Single substitutions in a minibinder designed against Gemmatimonas CutA

The target is the divalent-cation tolerance protein CutA from Gemmatimonas.

Target sequence: MTTPVSSSLPDAADASDPVVVALAALPPDLDARAFARGLLEARLVACVSLLPGATSVYRWQGTIEESAETIALLKTTARRVPLLREHMLSQHPYDVPELLVLETSDGLPAYLQWVREEVA

Starting binder sequence: NLRREYLKLRIAILRDKMRSIMGEVDALVDAGDSPEARRRIEELEKEFRALSREFFLAWKELGQVERELAQ

Computed backbone of the complex, before any changes:
Amino acid sequence: MTTPVSSSLPDAADASDPVVVALAALPPDLDARAFARGLLEARLVACVSLLPGATSVYRWQGTIEESAETIALLKTTARRVPLLREHMLSQHPYDVPELLVLETSDGLPAYLQWVREEVA
Amino acid sequence: NLRREYLKLRIAILRDKMRSIMGEVDALVDAGDSPEARRRIEELEKEFRALSREFFLAWKELGQVERELAQ
């Protein structure tokens, strides 16, 4: 029985960094592709899935309203969430992006490892 | 185009600073929980937000400049 532990560390930790999916709703006047590319360039996320054509329906000041949105699924790790949150908050004083963080319970090991490596 | 090249350079500098903060936060987390580490992480998060604002604006402007040049 061998110990397959690798010590080719790019970081100070040897523990798994859990993968999460952050769900954000992007307004139609935001360039969603540029937003996604910026996140990747900053290494805050490994992958962004953009789902256009969404409609949010909600109550606002007594009136039910609808807004066109793009849903962004951001694949990243728990360790990146605090700084991802700061990045999202930095955009505009009036635009607080909807950002929900969803824990993952399982996934293909190679994919999960790839996500961790891309944001390390 | 001088404006395009300036924005590319600024984005690269901002990205490098943001990555440096990410690495510093990682090292503080790995070193363990302490009041000093928590205070330093909070300072780094504030700095990161400011850099992120500059990065977002530069990235947005670069996109506009490149679209205009492609027209």
């Amino acid at each position: 029985m061998t110990t397959p532990v690798s010590s080719s560390l790019p970081d100070a930790a040897d523990a798994s960094d859990p993968v999460v999916v952050a769900l954000a709703a992007l307004p139609p006047d935001l360039d969603a592709r540029a937003f996604a590319r910026g996140l990747l360039e900053a290494r805050l996320v490994a992958c962004v899935s953009l789902l256009p054509g969404a409609t949010s329906v909600y109550r606002w000041q007594g009136t039910i309203e609808e807004s066109a949105e793009t849903i962004a699924l951001l694949k990243t790790t728990a360790r990146r969430v605090p700084l991802l949150r700061e990045h999202m908050l930095s955009q505009h004083p009036y635009d607080v992006p909807e950002l929900l963080v969803l824990e993952t319970s399982d996934g293909l090991p190679a994919y999960l490892q790839w996500v961790r490596e891309e944001v390390a | 185009n001088l404006r395009r090249e300036y924005l590319k350079l600024r984005i690269a500098i901002l990205r490098d600073k943001m990555r440096s903060i990410m690495g510093e936060v990682d090292a503080l987390v790995d070193a363990g929980d302490s009041p000093e580490a928590r205070r330093r992480i909070e300072e780094l998060e504030k700095e990161f937000r400011a850099l992120s604002r500059e990065f977002f604006l530069a990235w947005k402007e670069l996109g506009q400049v490149e679209r205009e040049l492609a027209q």

All structures and effects described here come from computation, and none has been measured experimentally.

Step 1 introduces F55H into helix 2 of the binder and gives a large predicted gain. F55 lies against target G38, E41 and H87, whereas H55 stays on G38 and hydrogen bonds to E41. Binder F56 gains contact with target A34 and F35, although binder S52 and R53 lose hydrogen bonds. A smaller, polar ring probably suits this partly charged surface better than a phenyl group. The variant becomes the current lead.

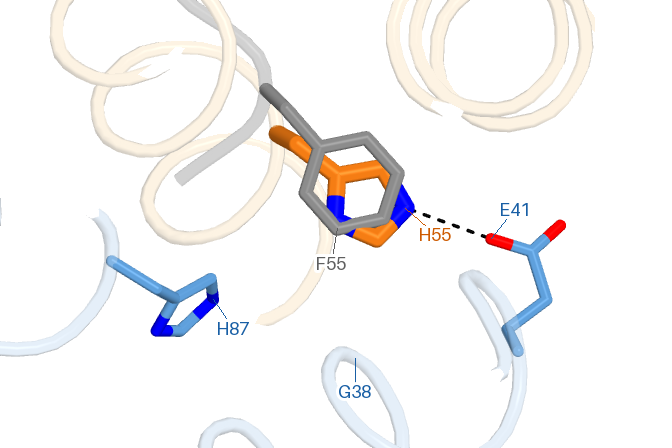
F55H beside target G38, E41 and H87, with the old side chain in gray, the new one in orange and target residues in blue. The close-ups each come from a single predicted structure, whose polar contacts are dashed; the text goes by what most predictions agree on, which may be fewer bonds.

In step 2, W59R is computed to be unfavorable and is not kept. The helix 2 tryptophan covers target A34, R37, G38 and E41. Arginine forms a salt bridge with E41 but brings its positive charge close to R37, and binder H55 loses its contacts with target G38 and E41. Charge repulsion and disturbance of the neighboring histidine may outweigh the new ion pair.

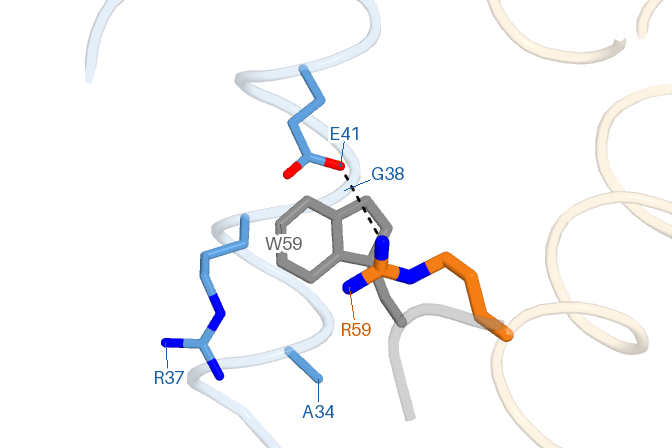
W59R with target A34, R37, G38 and E41.

Step 3, R49H in helix 2, yields a far poorer predicted binder than the current lead. R49 extends along target E86, L89 and S90 and forms a salt bridge with E86. Histidine still meets L89 and S90 and hydrogen bonds to E86. This modest change does not explain so large a loss, though a rigid ring may fit here less well than a flexible chain.

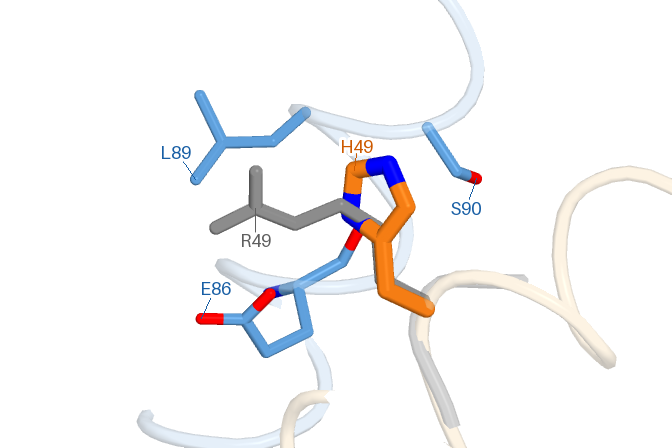
R49H with target E86, L89 and S90.

The step 4 substitution, F56Q, underperforms in silico. From helix 2, F56 reaches target L30, A34, F35 and Q91, a largely hydrophobic patch. Glutamine retains only Q91, and binder W59 also loses contact with target R37 and G38. The amide appears unable to replace the broad nonpolar face of the ring.

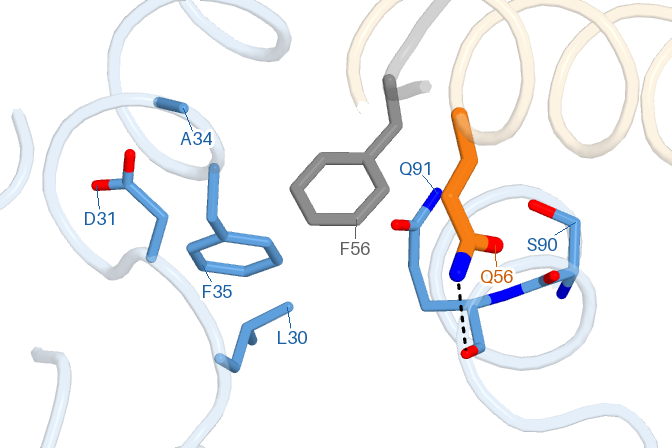
F56Q with target L30, D31, A34, F35, S90 and Q91.

Step 5 tests F56L, which is also predicted to bind worse than the current lead. Leucine is hydrophobic, yet it too gives up target L30, A34 and F35 and keeps only Q91, while binder W59 separates from target G38. Together, the two variants suggest that this position needs the reach and shape of an aromatic ring. F56 is retained.

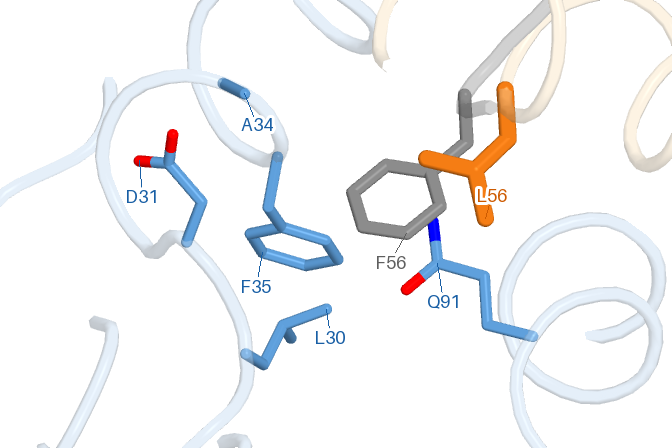
F56L with target L30, D31, A34, F35 and Q91.

In step 6, I21F in helix 1 produces a predicted loss. I21 only grazes target L83, and phenylalanine makes no persistent contact with the target. Binder R53 regains a hydrogen bond to the backbone of target S90, so the contacts offer little explanation for the decline. The isoleucine stays.

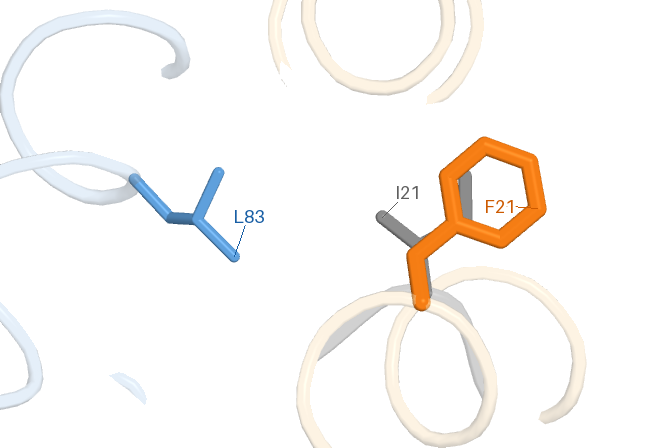
I21F with target L83.

Step 7 makes M18S, also in helix 1, and is computed to be strongly unfavorable. M18 makes only marginal contact with target A42 and H87, and serine makes none that persists. Binder M22 loses target L44 and binder H55 loses target G38 and E41, although binder S52 regains a hydrogen bond to target H87. The methionine may supply nonpolar bulk that holds neighboring interface residues in place.

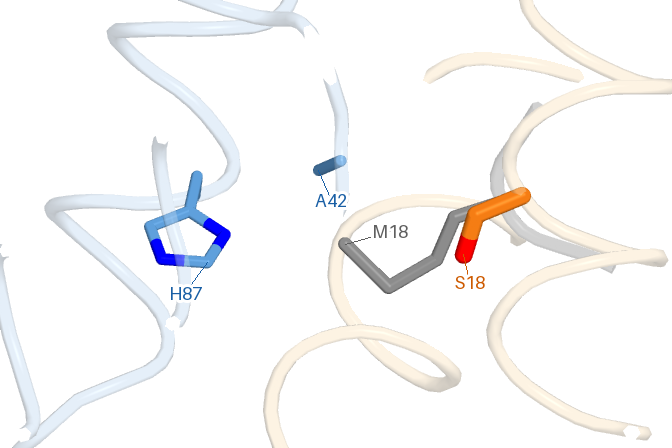
M18S with target A42 and H87.

With I11H, step 8 gives a variant predicted to bind much worse. Both side chains at this helix 1 position merely brush target E41. The main changes lie elsewhere, as binder M22 again leaves target L44 and binder H55 leaves target G38 and E41. New hydrogen bonds from binder R19 and S52 do not compensate. The isoleucine may act indirectly, by supporting the arrangement of the binder's helices.

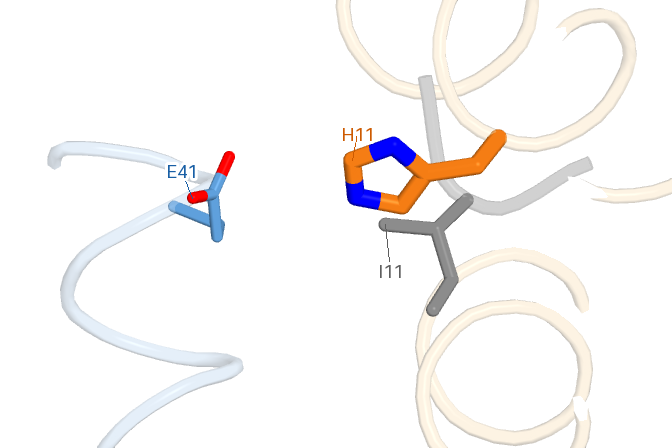
I11H with target E41.

Step 9, M22Y in helix 1, is a poorer predicted binder, leaving the current lead unchanged. M22 sits among target L44, R80 and L83. Tyrosine keeps these partners, adds target R43 and hydrogen bonds to the backbone of target A42. However, binder D26 no longer rests against target R79, and binder F56 loses target L30 and A34. The bulkier ring may gain local contacts at the expense of the overall fit.

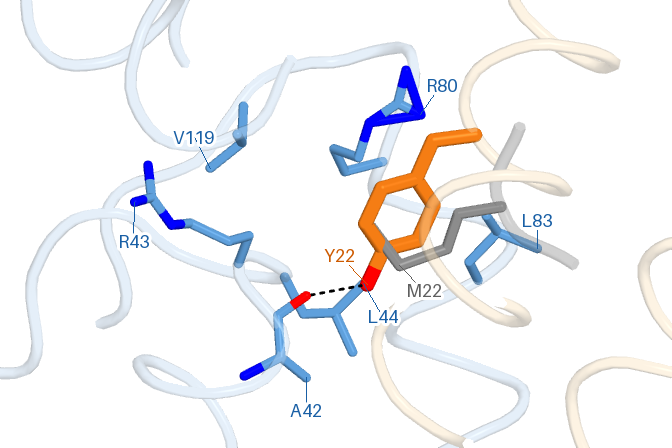
M22Y with target A42, R43, L44, R80, L83 and V119.

In step 10, K60Q is computed to be favorable. Lysine and glutamine at this helix 2 position both lie against target D31, and no other contact changes, so the contacts do not account for the gain. A neutral amide is preferred here even though the nearby aspartate might seem to call for a positive charge. K60Q joins F55H in the current lead.

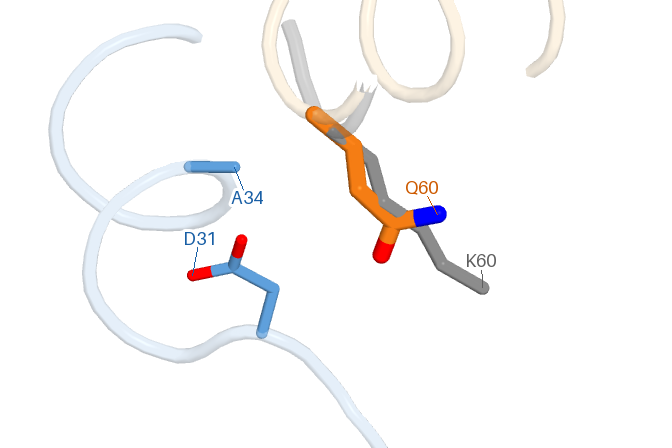
K60Q with target D31 and A34.

Step 11 examines W59N, which performs about the same as the current lead in silico and is not adopted. Asparagine trades the broad coverage of target A34, R37, G38 and E41 for faint contact with A34 and G38. Meanwhile, binder R53 gains a backbone hydrogen bond with target S90, and binder Q60 bonds to the backbone of target D31, perhaps offsetting the loss. This suggests that the penalty for W59R owes more to the arginine than to removal of the indole.

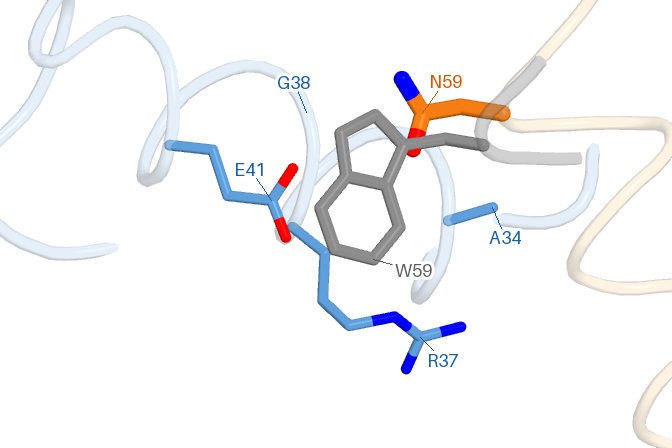
W59N with target A34, R37, G38 and E41.

The step 12 substitution, S52E, brings a large predicted loss. S52 lies in helix 2, directly against target H87. The variant cannot be placed reliably on the target, so its contacts are unknown. A longer, charged side chain plausibly lacks room at this close approach and may also be repelled by target E86.

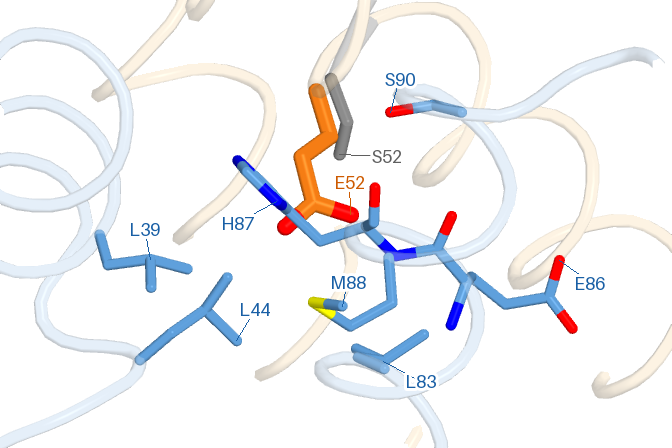
S52E overlaid on the pose of the current lead, with target L39, L44, L83, E86, H87, M88 and S90.

In step 13, F48V underperforms in silico by a wide margin. From helix 2, F48 spans target L44 and L83, whereas valine reaches only L83. Binder R19 also loses target A42, and binder F56 loses target A34 and F35. The short, branched side chain probably leaves the hydrophobic space between the two leucines underfilled.

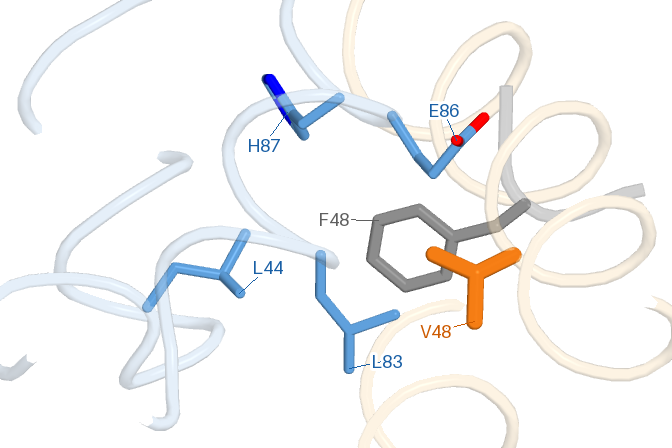
F48V with target L44, L83, E86 and H87.

Step 14 tries F48I and is likewise computed to be unfavorable, though less severely. Isoleucine contacts target L83 and E86 but still misses L44, and binder R19 and F56 suffer the same losses as with valine. The order of phenylalanine, isoleucine and valine is consistent with a need for enough hydrophobic bulk to reach both leucines. F48 is retained.

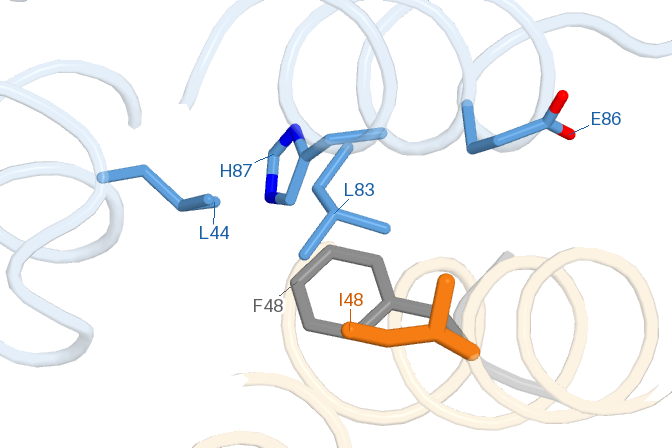
F48I with target L44, L83, E86 and H87.

At step 15, R19P is predicted to bind far worse. Despite their like charges, binder R19 lies against target R43, and it also contacts target A42 and hydrogen bonds to the backbone of target A120. Proline keeps none of these interactions, and binder M22, H55 and W59 lose contacts too. Because proline lacks a backbone amide hydrogen, distortion of helix 1 may add to the cost of removing the arginine.

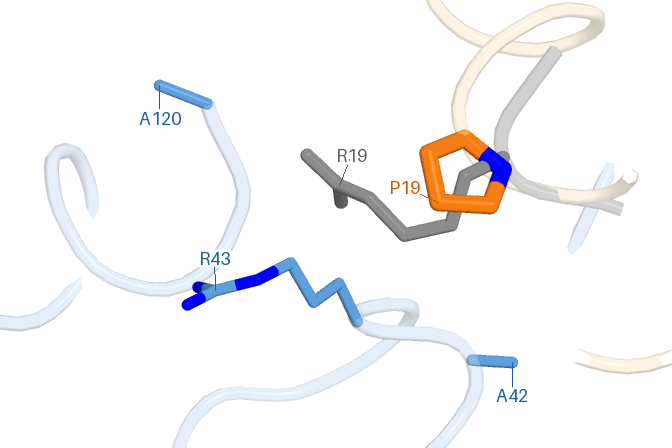
R19P with target A42, R43 and A120.

Step 16 introduces I11R, and the result is a large predicted loss. Arginine forms a salt bridge with target E41, which isoleucine scarcely reaches. At the same time, binder R19 loses target A42 and A120, and binder M22 loses target L44. As with I11H, a polar replacement seems to unsettle contacts farther along helix 1, and the added ion pair does not make up for it.

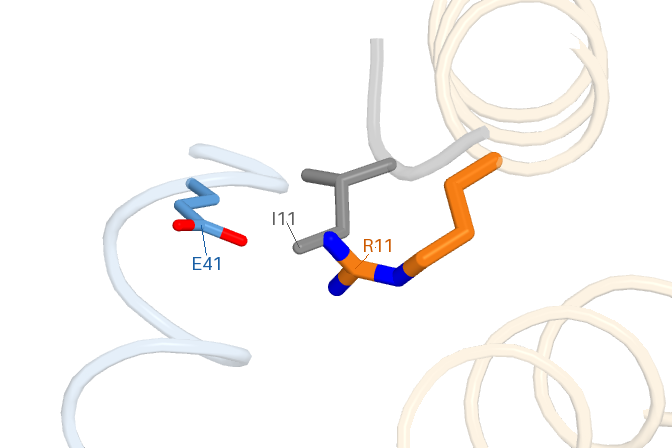
I11R with target E41.

In step 17, R49L leaves predicted binding essentially unchanged and is not carried forward. Leucine preserves contact with target E86, L89 and S90 without the salt bridge. Elsewhere, binder R53 gains contacts, binder F56 loses some, and binder H55 switches its hydrogen bond from target E41 to H87. Set beside R49H, this suggests that an aliphatic surface matters more than charge at position 49.

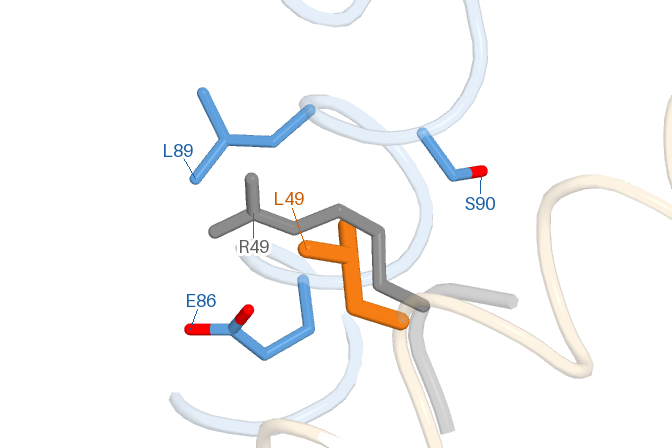
R49L with target E86, L89 and S90.

Step 18, R15V in helix 1, outperforms the current lead in silico. R15 forms a salt bridge with target E41, whereas valine only skims target E41 and A42. Binder H55 moves its hydrogen bond from target E41 to H87, and binder R53 gains a backbone hydrogen bond with target S90 and contact with P93. Binder R19 and F56 lose target A120 and A34, respectively. Similar shifts accompany the neutral R49L, so they do not fully explain the gain, but the salt bridge appears dispensable. R15V is added to the current lead.

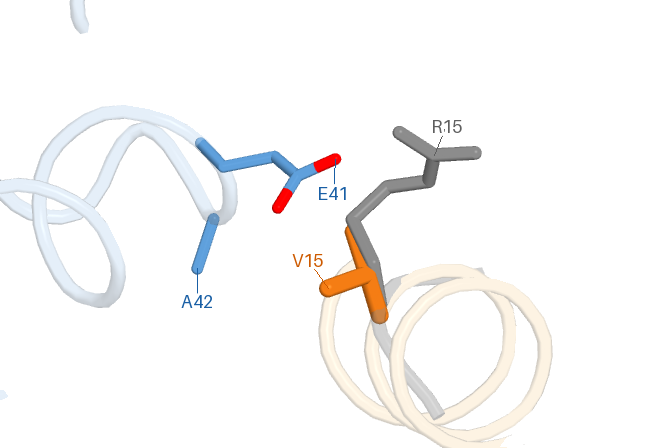
R15V with target E41 and A42.

In step 19, G23A is computed to be roughly neutral. Neither glycine nor alanine at this helix 1 position makes lasting contact with the target. Alanine generally favors helix formation, but no benefit is evident here, and the glycine is kept.

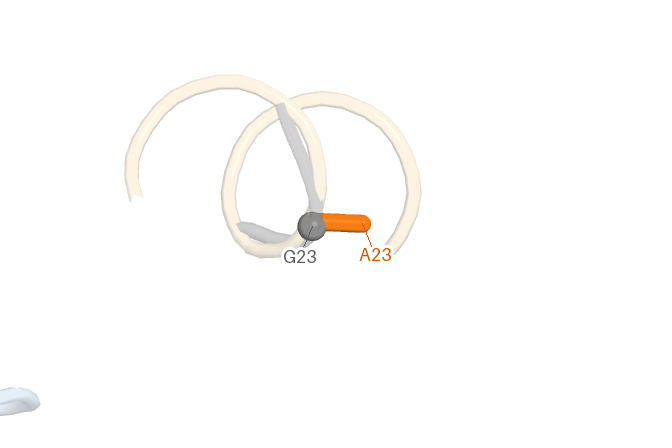
G23A, with no target residue near enough to be drawn.

The best design overall combines R15V, F55H and K60Q. It is a far better predicted binder than the starting design, and its interface is modelled with confidence.

Final binder sequence: NLRREYLKLRIAILVDKMRSIMGEVDALVDAGDSPEARRRIEELEKEFRALSREHFLAWQELGQVERELAQ

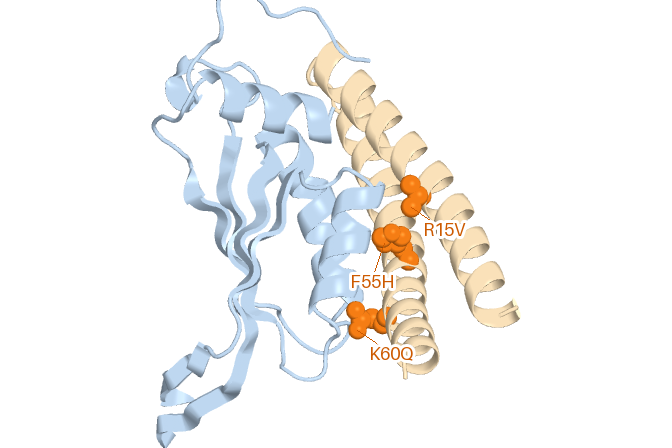
The final complex, with the target in pale blue, the binder in pale orange and the side chains that differ from the start as orange spheres.

Against this target, the predictions favor a binder built on well-fitted hydrophobic side chains. These are an aromatic ring at binder position 48 spanning target L44 and L83, a flexible methionine at 22 against the same leucines, and another aromatic ring at 56 beside target L30 and Q91. Around target H87, they favor a small residue at 52 and histidine over phenylalanine at 55. Glutamine is preferred to lysine at 60, and valine to arginine at 15. Position 49 accepts arginine or leucine, and 59 accepts tryptophan or asparagine. Binder R19 is best retained, as are I11, M18 and I21 despite their scant contact with the target. In the final model, binder D26 and D30 form salt bridges in the basic patch of target R79 and R80, binder R67 pairs with target D31, and binder R53 hydrogen bonds to target S90, although no substitution tests these positions.

The predictions disfavor smaller side chains at binder positions 48 and 56, bulky rings at 21 and 22, polar replacements at 11 and 18, proline at 19, histidine at 49, glutamate at 52 and arginine at 59. They also give no support to pursuing salt bridges with target E41, since both substitutions that add one are predicted losses and the one that removes one is a predicted gain.